The starting design is a 69-residue minibinder against a heavy-metal-associated domain-containing protein from Burkholderiales.

Target sequence: MAADTPVTFTPQTPPGVVLAHFRPWLTIAHQVPGRLRLKLGKGALNGVSFDGPEGRSEAITTALRRIRGVKNISWNLLARSCTIEYDPAVIPNAAWPDLLANADTPAAQTLRTILDEAHEQLRHAAP

Starting binder: SRREELLRRIESFPEWAQRQLRQILEEVERRGRISEEEKEQVKIAYFFGKGGFNPEEYERFVELLREVN

Computed backbone of the complex, before any changes:
């Protein structure tokens, strides 16, 4: 029997590790300057758990919307998609496809840095 | 009722998830069964709307959806 070990993320898990796990399941379905729609492939959450303190959902949701340069994040469960509105002056338009392609470009590095900042804030935040 | 319990549980989600979970509830009621696609949509709602994924909470929600008719 082949047993795939379930993956568990915690608040201490770096964004790069989370992204590396989900990258094969993520596609950009549509993008214009300042707005993109990400689609999550079927099965992306198989064997995935988030092991955090109960009552943290509000903090994580708030943290996602406070990412520097992100104006709004909207989920569409029926389409398994997420729409991100962002400021192109802060997050270059190319940052998203470059990050998903795991390219080492200045645009991707800008977004990686922003994600690391948000993660650091989450780890230090009081609500 | 089962529907009332589901609606109370839906209220624990952020507003964006509440609207969409109600749509899922209405569709399950119309068809009389929950689809695998709808189970995954609920899972996404827990993971991104509640800040984590608790298998026991998810399983209870799906069970209530199965019983809603």
């Amino acid at each position: 029997m082949a047993a795939d070990t379930p993956v568990t993320f915690t608040p201490q898990t770096p964004p790069g590790v989370v992204l590396a796990h989900f990258r094969p399941w993520l596609t950009i379905a549509h993008q214009v300057p300042g707005r993109l729609r990400l689609k999550l492939g079927k099965g992306a959450l198989n064997g995935v758990s988030f092991d955090g303190p109960e009552g943290r959902s509000e903090a994580i949701t708030t943290a996602l919307r406070r990412i520097r340069g992100v104006k709004n994040i909207s989920w569409n469960l029926l389409a398994r998609s997420c729409t991100i509105e962002y400021d192109p002056a802060v997050i270059p338009n190319a940052a998203w496809p470059d990050l998903l392609a795991n390219a080492d470009t200045p645009a991707a590095q800008t977004l990686r840095t922003i994600l690391d900042e948000a993660h650091e804030q989450l780890r230090h935040a009081a609500p | 009722s089962r529907r009332e319990e589901l609606l109370r549980r839906i209220e624990s989600f952020p507003e964006w998830a509440q609207r969409q979970l109600r749509q899922i509830l209405e569709e399950v009621e119309r068809r009389g069964r929950i689809s695998e696609e709808e189970k995954e949509q609920v899972k996404i709602a827990y993971f991104f709307g509640k800040g984590g994924f608790n298998p026991e909470e998810y399983e209870r929600f799906v069970e209530l959806l199965r019983e809603v008719n």

The binder sits on the target through its second and third helices. From helix 2, Trp16, Gln20, Leu21 and Ile24 cover the target's Trp75 to Leu78 stretch. From helix 3, Glu37 forms salt bridges with target Lys42 and Arg80, while Ile44, Phe47 and Phe48 meet a hydrophobic surface that includes target Leu45, Val48 and Trp75. All structures and outcomes here are model predictions, and experiments might show otherwise.

Each step mutates the parent, meaning the best design so far.

## Step 1: G49L

G49L against the parent, in predicted binding: advantage to the variant. Binder Gly49, on helix 3, only grazes target Ser57, whereas leucine rests against target Thr61 and Trp75. Binder Ile44 and Phe47 also gain contacts, although Trp16 loses target Leu77. The added side chain probably fills space that glycine leaves empty. The mutation is kept.

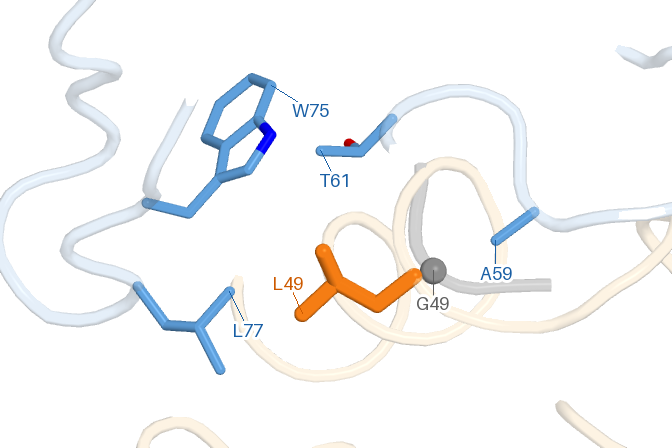
G49L, with the old side chain gray, the new one orange, and target Ala59, Thr61, Trp75 and Leu77 blue. Dashes in these pictures mark polar contacts in a single prediction; the text counts only contacts that most of the models share.

## Step 2: K43V

For K43V, the computed effect on binding is strongly unfavorable. Binder Lys43 lies along target Leu45 and hydrogen-bonds to its backbone; with valine, the binder cannot be placed reliably. Valine is short and has no side-chain donor, which may explain the loss. Lys43 stays.

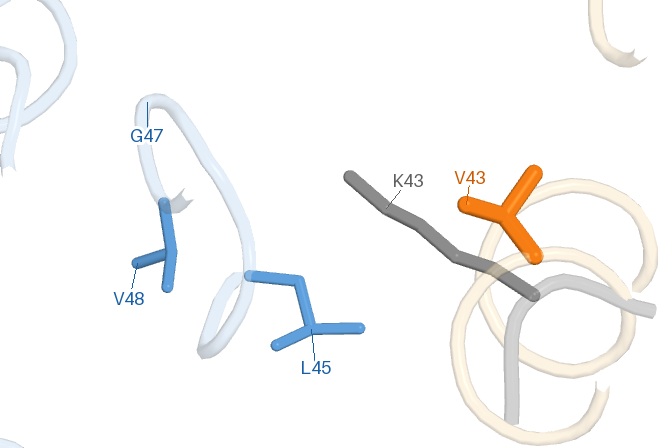
K43V beside target Leu45, Gly47 and Val48.

## Step 3: F53T

The F53T variant is expected to bind about as well as the parent. Binder Phe53, in a loop, only brushes target Val48, Ser49 and Phe50, and threonine only brushes Phe50. The ring apparently contributes little. The parent is unchanged.

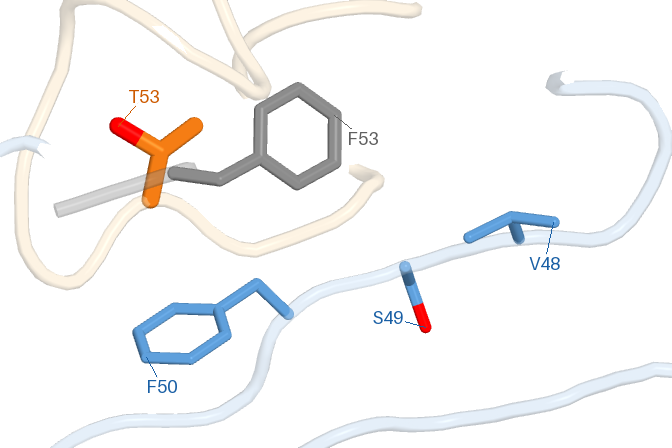
F53T near target Val48, Ser49 and Phe50.

## Step 4: Q20Y

Q20Y is predicted to be a large setback. Binder Gln20 hydrogen-bonds to the backbone of target Trp75 and Leu77, and the tyrosine variant has no dependable bound model. A bulky ring probably cannot stand in for an amide that both donates and accepts hydrogen bonds. The mutation is dropped.

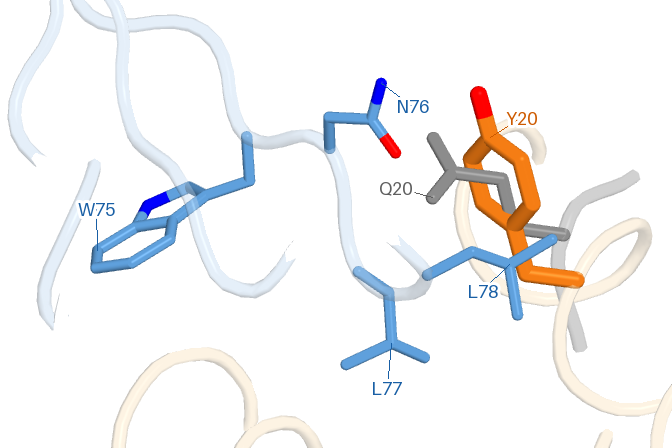
Q20Y with target Trp75, Asn76, Leu77 and Leu78.

## Step 5: K50M

K50M leaves modelled binding neither clearly tighter nor looser. At this binder loop position, lysine and methionine both just skim target Ala59, so a nonpolar side chain seems to find little to cover. A backbone hydrogen bond from binder Gly52 to target Ser57 disappears without evident cost. Lys50 stays.

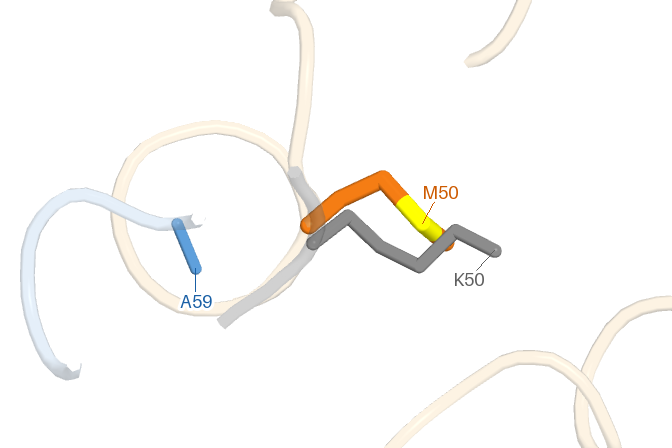
K50M next to target Ala59.

## Step 6: E40V and F48L

Together, E40V and F48L increase the binder's predicted affinity. Binder Glu40 lies against target Lys42 and Arg80 and hydrogen-bonds to the Gly43 backbone; valine loses that bond and makes only light contact. Binder Leu48 keeps phenylalanine's contacts with target Ile60 and Trp75, but loses Leu45 and the hydrogen bonds to Thr61. Elsewhere, binder Trp16 and Gln23 gain contact with target Leu77 and Leu78, respectively. This step cannot credit either mutation alone, and both carry forward.

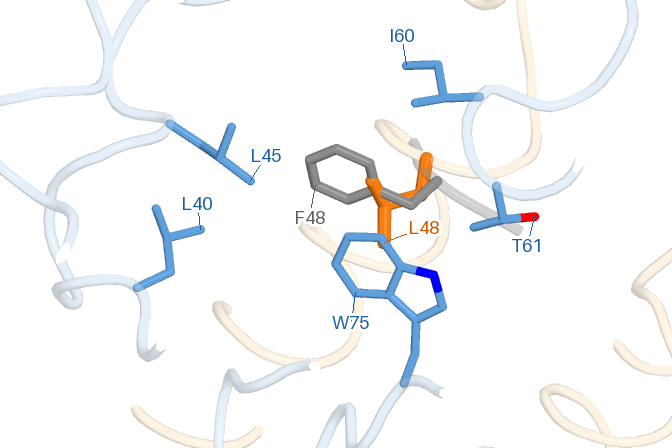
F48L among target Leu40, Leu45, Ile60, Thr61 and Trp75.

## Step 7: Q20Y

Q20Y against the updated parent: a large predicted advantage to the parent, which stands. Here binder Tyr20 does settle against target Asn76, Leu77 and Leu78, but without glutamine's hydrogen bonds to the target backbone. Packing apparently cannot make up for them.

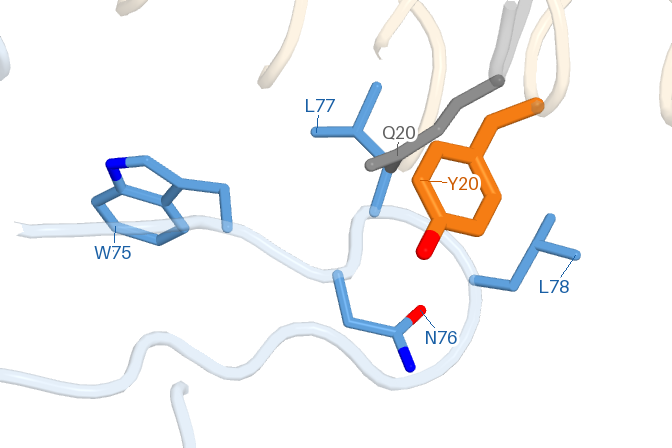
Q20Y alongside target Trp75 through Leu78.

## Step 8: L49M

The computed call on L49M is unfavorable. Binder Leu49 leans on target Thr61, while methionine holds no lasting contact, and the backbone hydrogen bond between binder Leu48 and target Ile60 also goes. Branched leucine may seat better than a flexible chain of similar size. Leu49 stays.

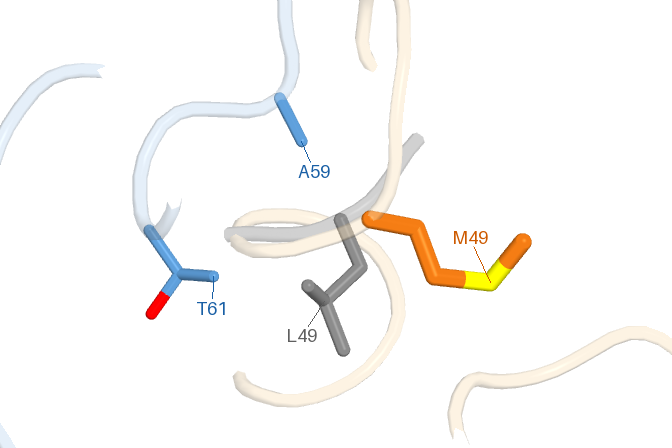
L49M near target Ala59 and Thr61.

## Step 9: Q20I and I24F

The variant with Q20I and I24F is expected to bind far less tightly than the parent, and no reliable complex emerges. Isoleucine cannot make binder Gln20's side-chain hydrogen bonds, and phenylalanine may crowd the spot where binder Ile24 meets target Leu78. Either could be responsible, and neither is kept.

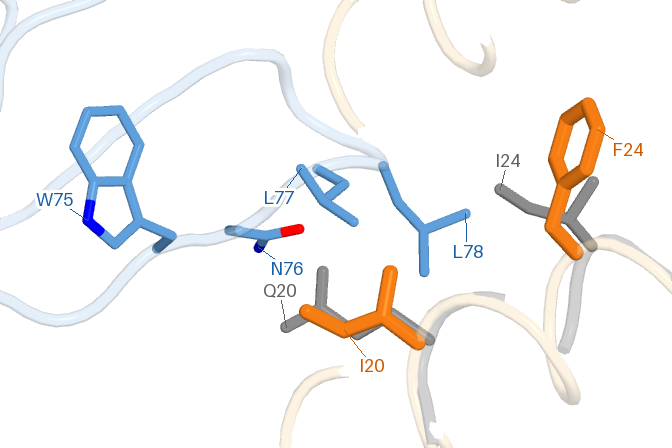
Q20I and I24F laid onto the parent's pose, with target Trp75 through Leu78.

## Step 10: Q20N and E37K

Q20N with E37K is modelled as a large setback, with the binder's placement uncertain. Asparagine keeps binder Gln20's amide but may be too short to reach the target backbone. Lysine reverses the charge of binder Glu37, which pairs with target Arg80. The effects cannot be separated, and both mutations are dropped.

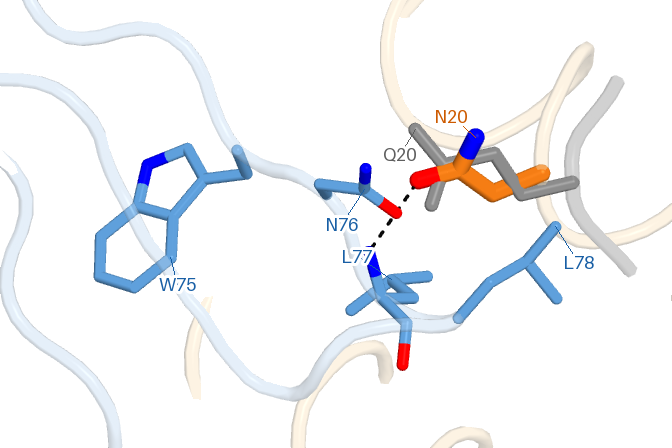
Q20N with target Trp75, Asn76, Leu77 and Leu78.

## Step 11: F53E

F53E is predicted to make a tighter binder than the parent. Binder Phe53 grazes target Phe50, glutamate grazes target Gly55, and binder Leu48 loses its packing against target Ile60. These contacts do not explain the gain. The variant becomes the parent.

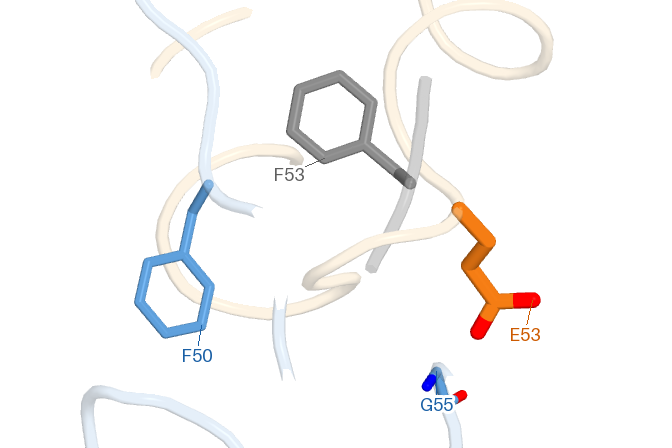
F53E near target Phe50 and Gly55.

## Step 12: V40S

V40S decreases the binder's computed affinity. In this parent, binder Val40 rests on target Lys42, whereas serine scarcely reaches Lys42 or Arg80. Valine plausibly covers the hydrocarbon stem of the lysine better than a small polar group can. Val40 stays.

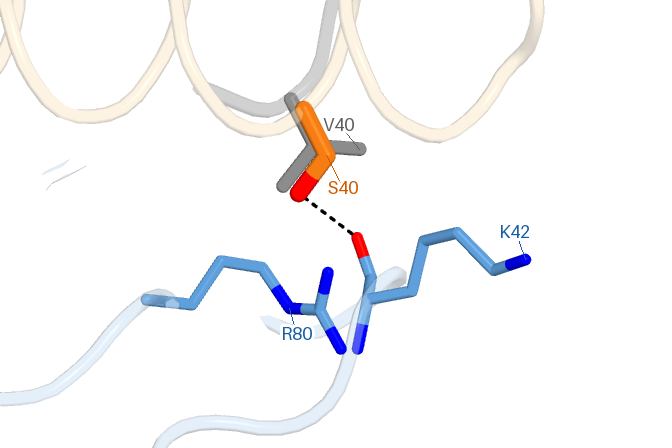
V40S beside target Lys42 and Arg80.

## Step 13: V40E

V40E against the parent, in modelled binding: a large advantage to the parent, which is retained. Like valine, the restored binder glutamate contacts target Lys42, but it forms no salt bridge and may pay a price for partly burying its charge. The result suggests that E40V contributes to the gain in step 6.

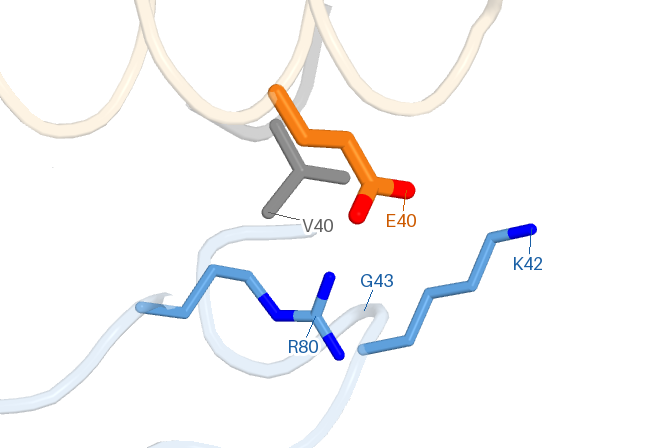
V40E with target Lys42, Gly43 and Arg80.

## Step 14: W16Y and L48F

For W16Y with L48F, the predicted effect on binding is favorable. Binder Tyr16 keeps tryptophan's contact with target Trp75, trades Leu77 for Ser74, and adds a hydrogen bond to the Trp75 backbone. Binder Phe48 reaches target Leu45 and Ile60, which leucine misses in this parent, and its backbone hydrogen-bonds to target Thr61. Binder Ile44 and Leu49 also close onto target Trp75. These gains seem to outweigh losses elsewhere, including binder Glu37's salt bridge to target Lys42. Both mutations carry forward, their separate shares unknown.

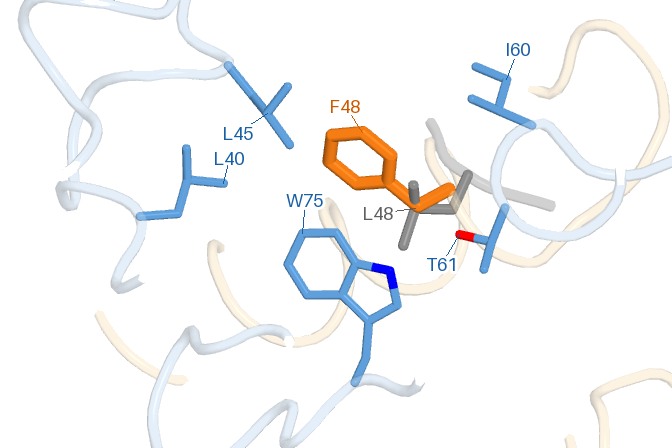
L48F among target Leu40, Leu45, Ile60, Thr61 and Trp75.

## Step 15: L21F

The L21F variant is expected to bind much less tightly than the parent. Binder Leu21 touches target Leu77, and phenylalanine yields no trustworthy bound arrangement. Several binder side chains already surround that target leucine, so a ring may not fit. Leu21 stays.

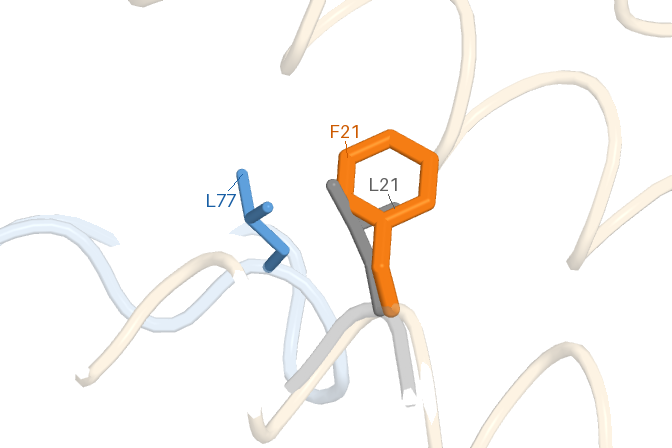
L21F next to target Leu77.

## Step 16: E37D and E53R

E37D with E53R is predicted to be a wash. Binder Asp37 still forms a salt bridge, with target Lys42 instead of Arg80. Binder Arg53, like glutamate, makes only glancing contact, here with target Pro53 and Gly55. Both mutations may be tolerated, or their effects may cancel. Neither is kept.

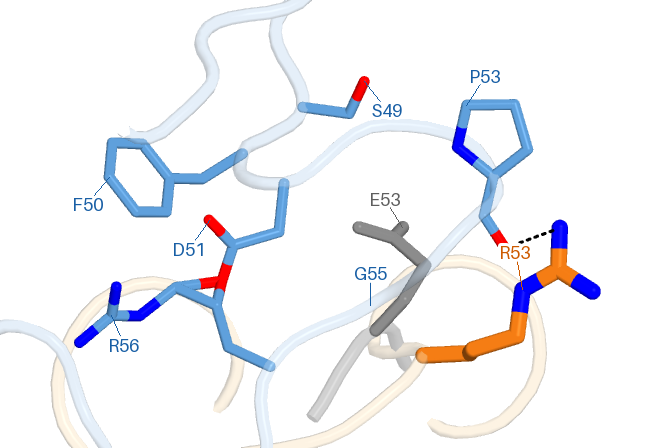
E53R near target Ser49, Phe50, Pro53, Gly55 and Arg56.

## Step 17: F48W

F48W makes a much looser binder in the model. Binder Trp48 gains target Phe22 and Phe50 but gives up Ile60. Binder Phe47 also loses target Val48 and Ile60, and binder Tyr16 loses its hydrogen bond to target Trp75. The larger ring seems to disturb the surrounding fit. Phe48 stays.

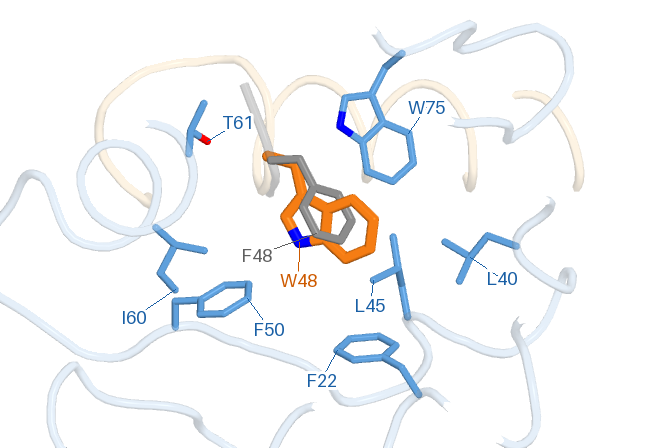
F48W among target Phe22, Leu45, Phe50, Ile60, Thr61 and Trp75.

## Step 18: E37Y

E37Y sharply decreases the binder's predicted affinity and leaves its bound position unresolved. Tyrosine cannot reproduce binder Glu37's salt bridge with target Arg80, so lost charge, added bulk or both may be the cause. The mutation is dropped.

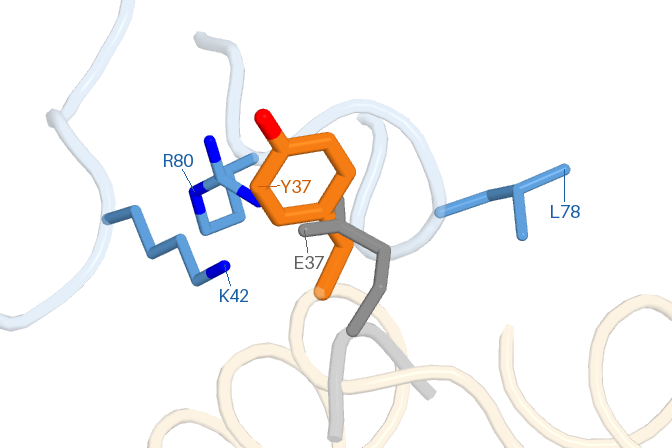
E37Y with target Lys42, Leu78 and Arg80.

## The resulting design and what the target wants

The best design comes from step 14 and is predicted to bind far better than the start. It carries W16Y, E40V, G49L and F53E, with position 48 back at phenylalanine.

Final binder: SRREELLRRIESFPEYAQRQLRQILEEVERRGRISEEEKVQVKIAYFFLKGGENPEEYERFVELLREVN

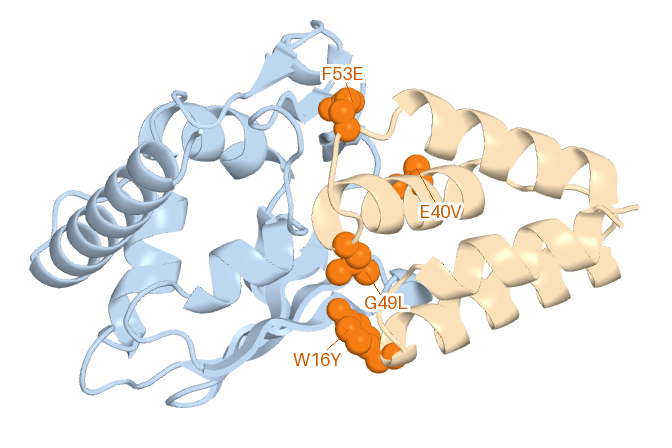
The final complex, with the target pale blue, the binder pale orange, and side chains that differ from the start as orange spheres.

The predictions favor closely fitted hydrophobic packing over target Leu45, Ile60, Trp75, Leu77 and Leu78, supplied by binder Leu21, Ile24, Ile44, Phe47, Phe48 and Leu49. Shape matters: on the binder, leucine does better than glycine or methionine at 49, phenylalanine and leucine are both workable at 48, and enlarging 21 to phenylalanine or 48 to tryptophan is costly.

Around this core, binder Tyr16, Gln20, Gln41 and Lys43 hydrogen-bond to the target backbone. The predictions favor keeping glutamine at 20 and lysine at 43, since every variant replacing either fares far worse; tyrosine at 16 is supported only alongside L48F.

Near target Lys42 and Arg80, the favored pattern is an acid at binder position 37 and a compact nonpolar valine at 40, where serine and especially glutamate are best avoided. The binder's loop side chains at 50 and 53 appear more forgiving, with an unexplained preference for glutamate over phenylalanine at 53.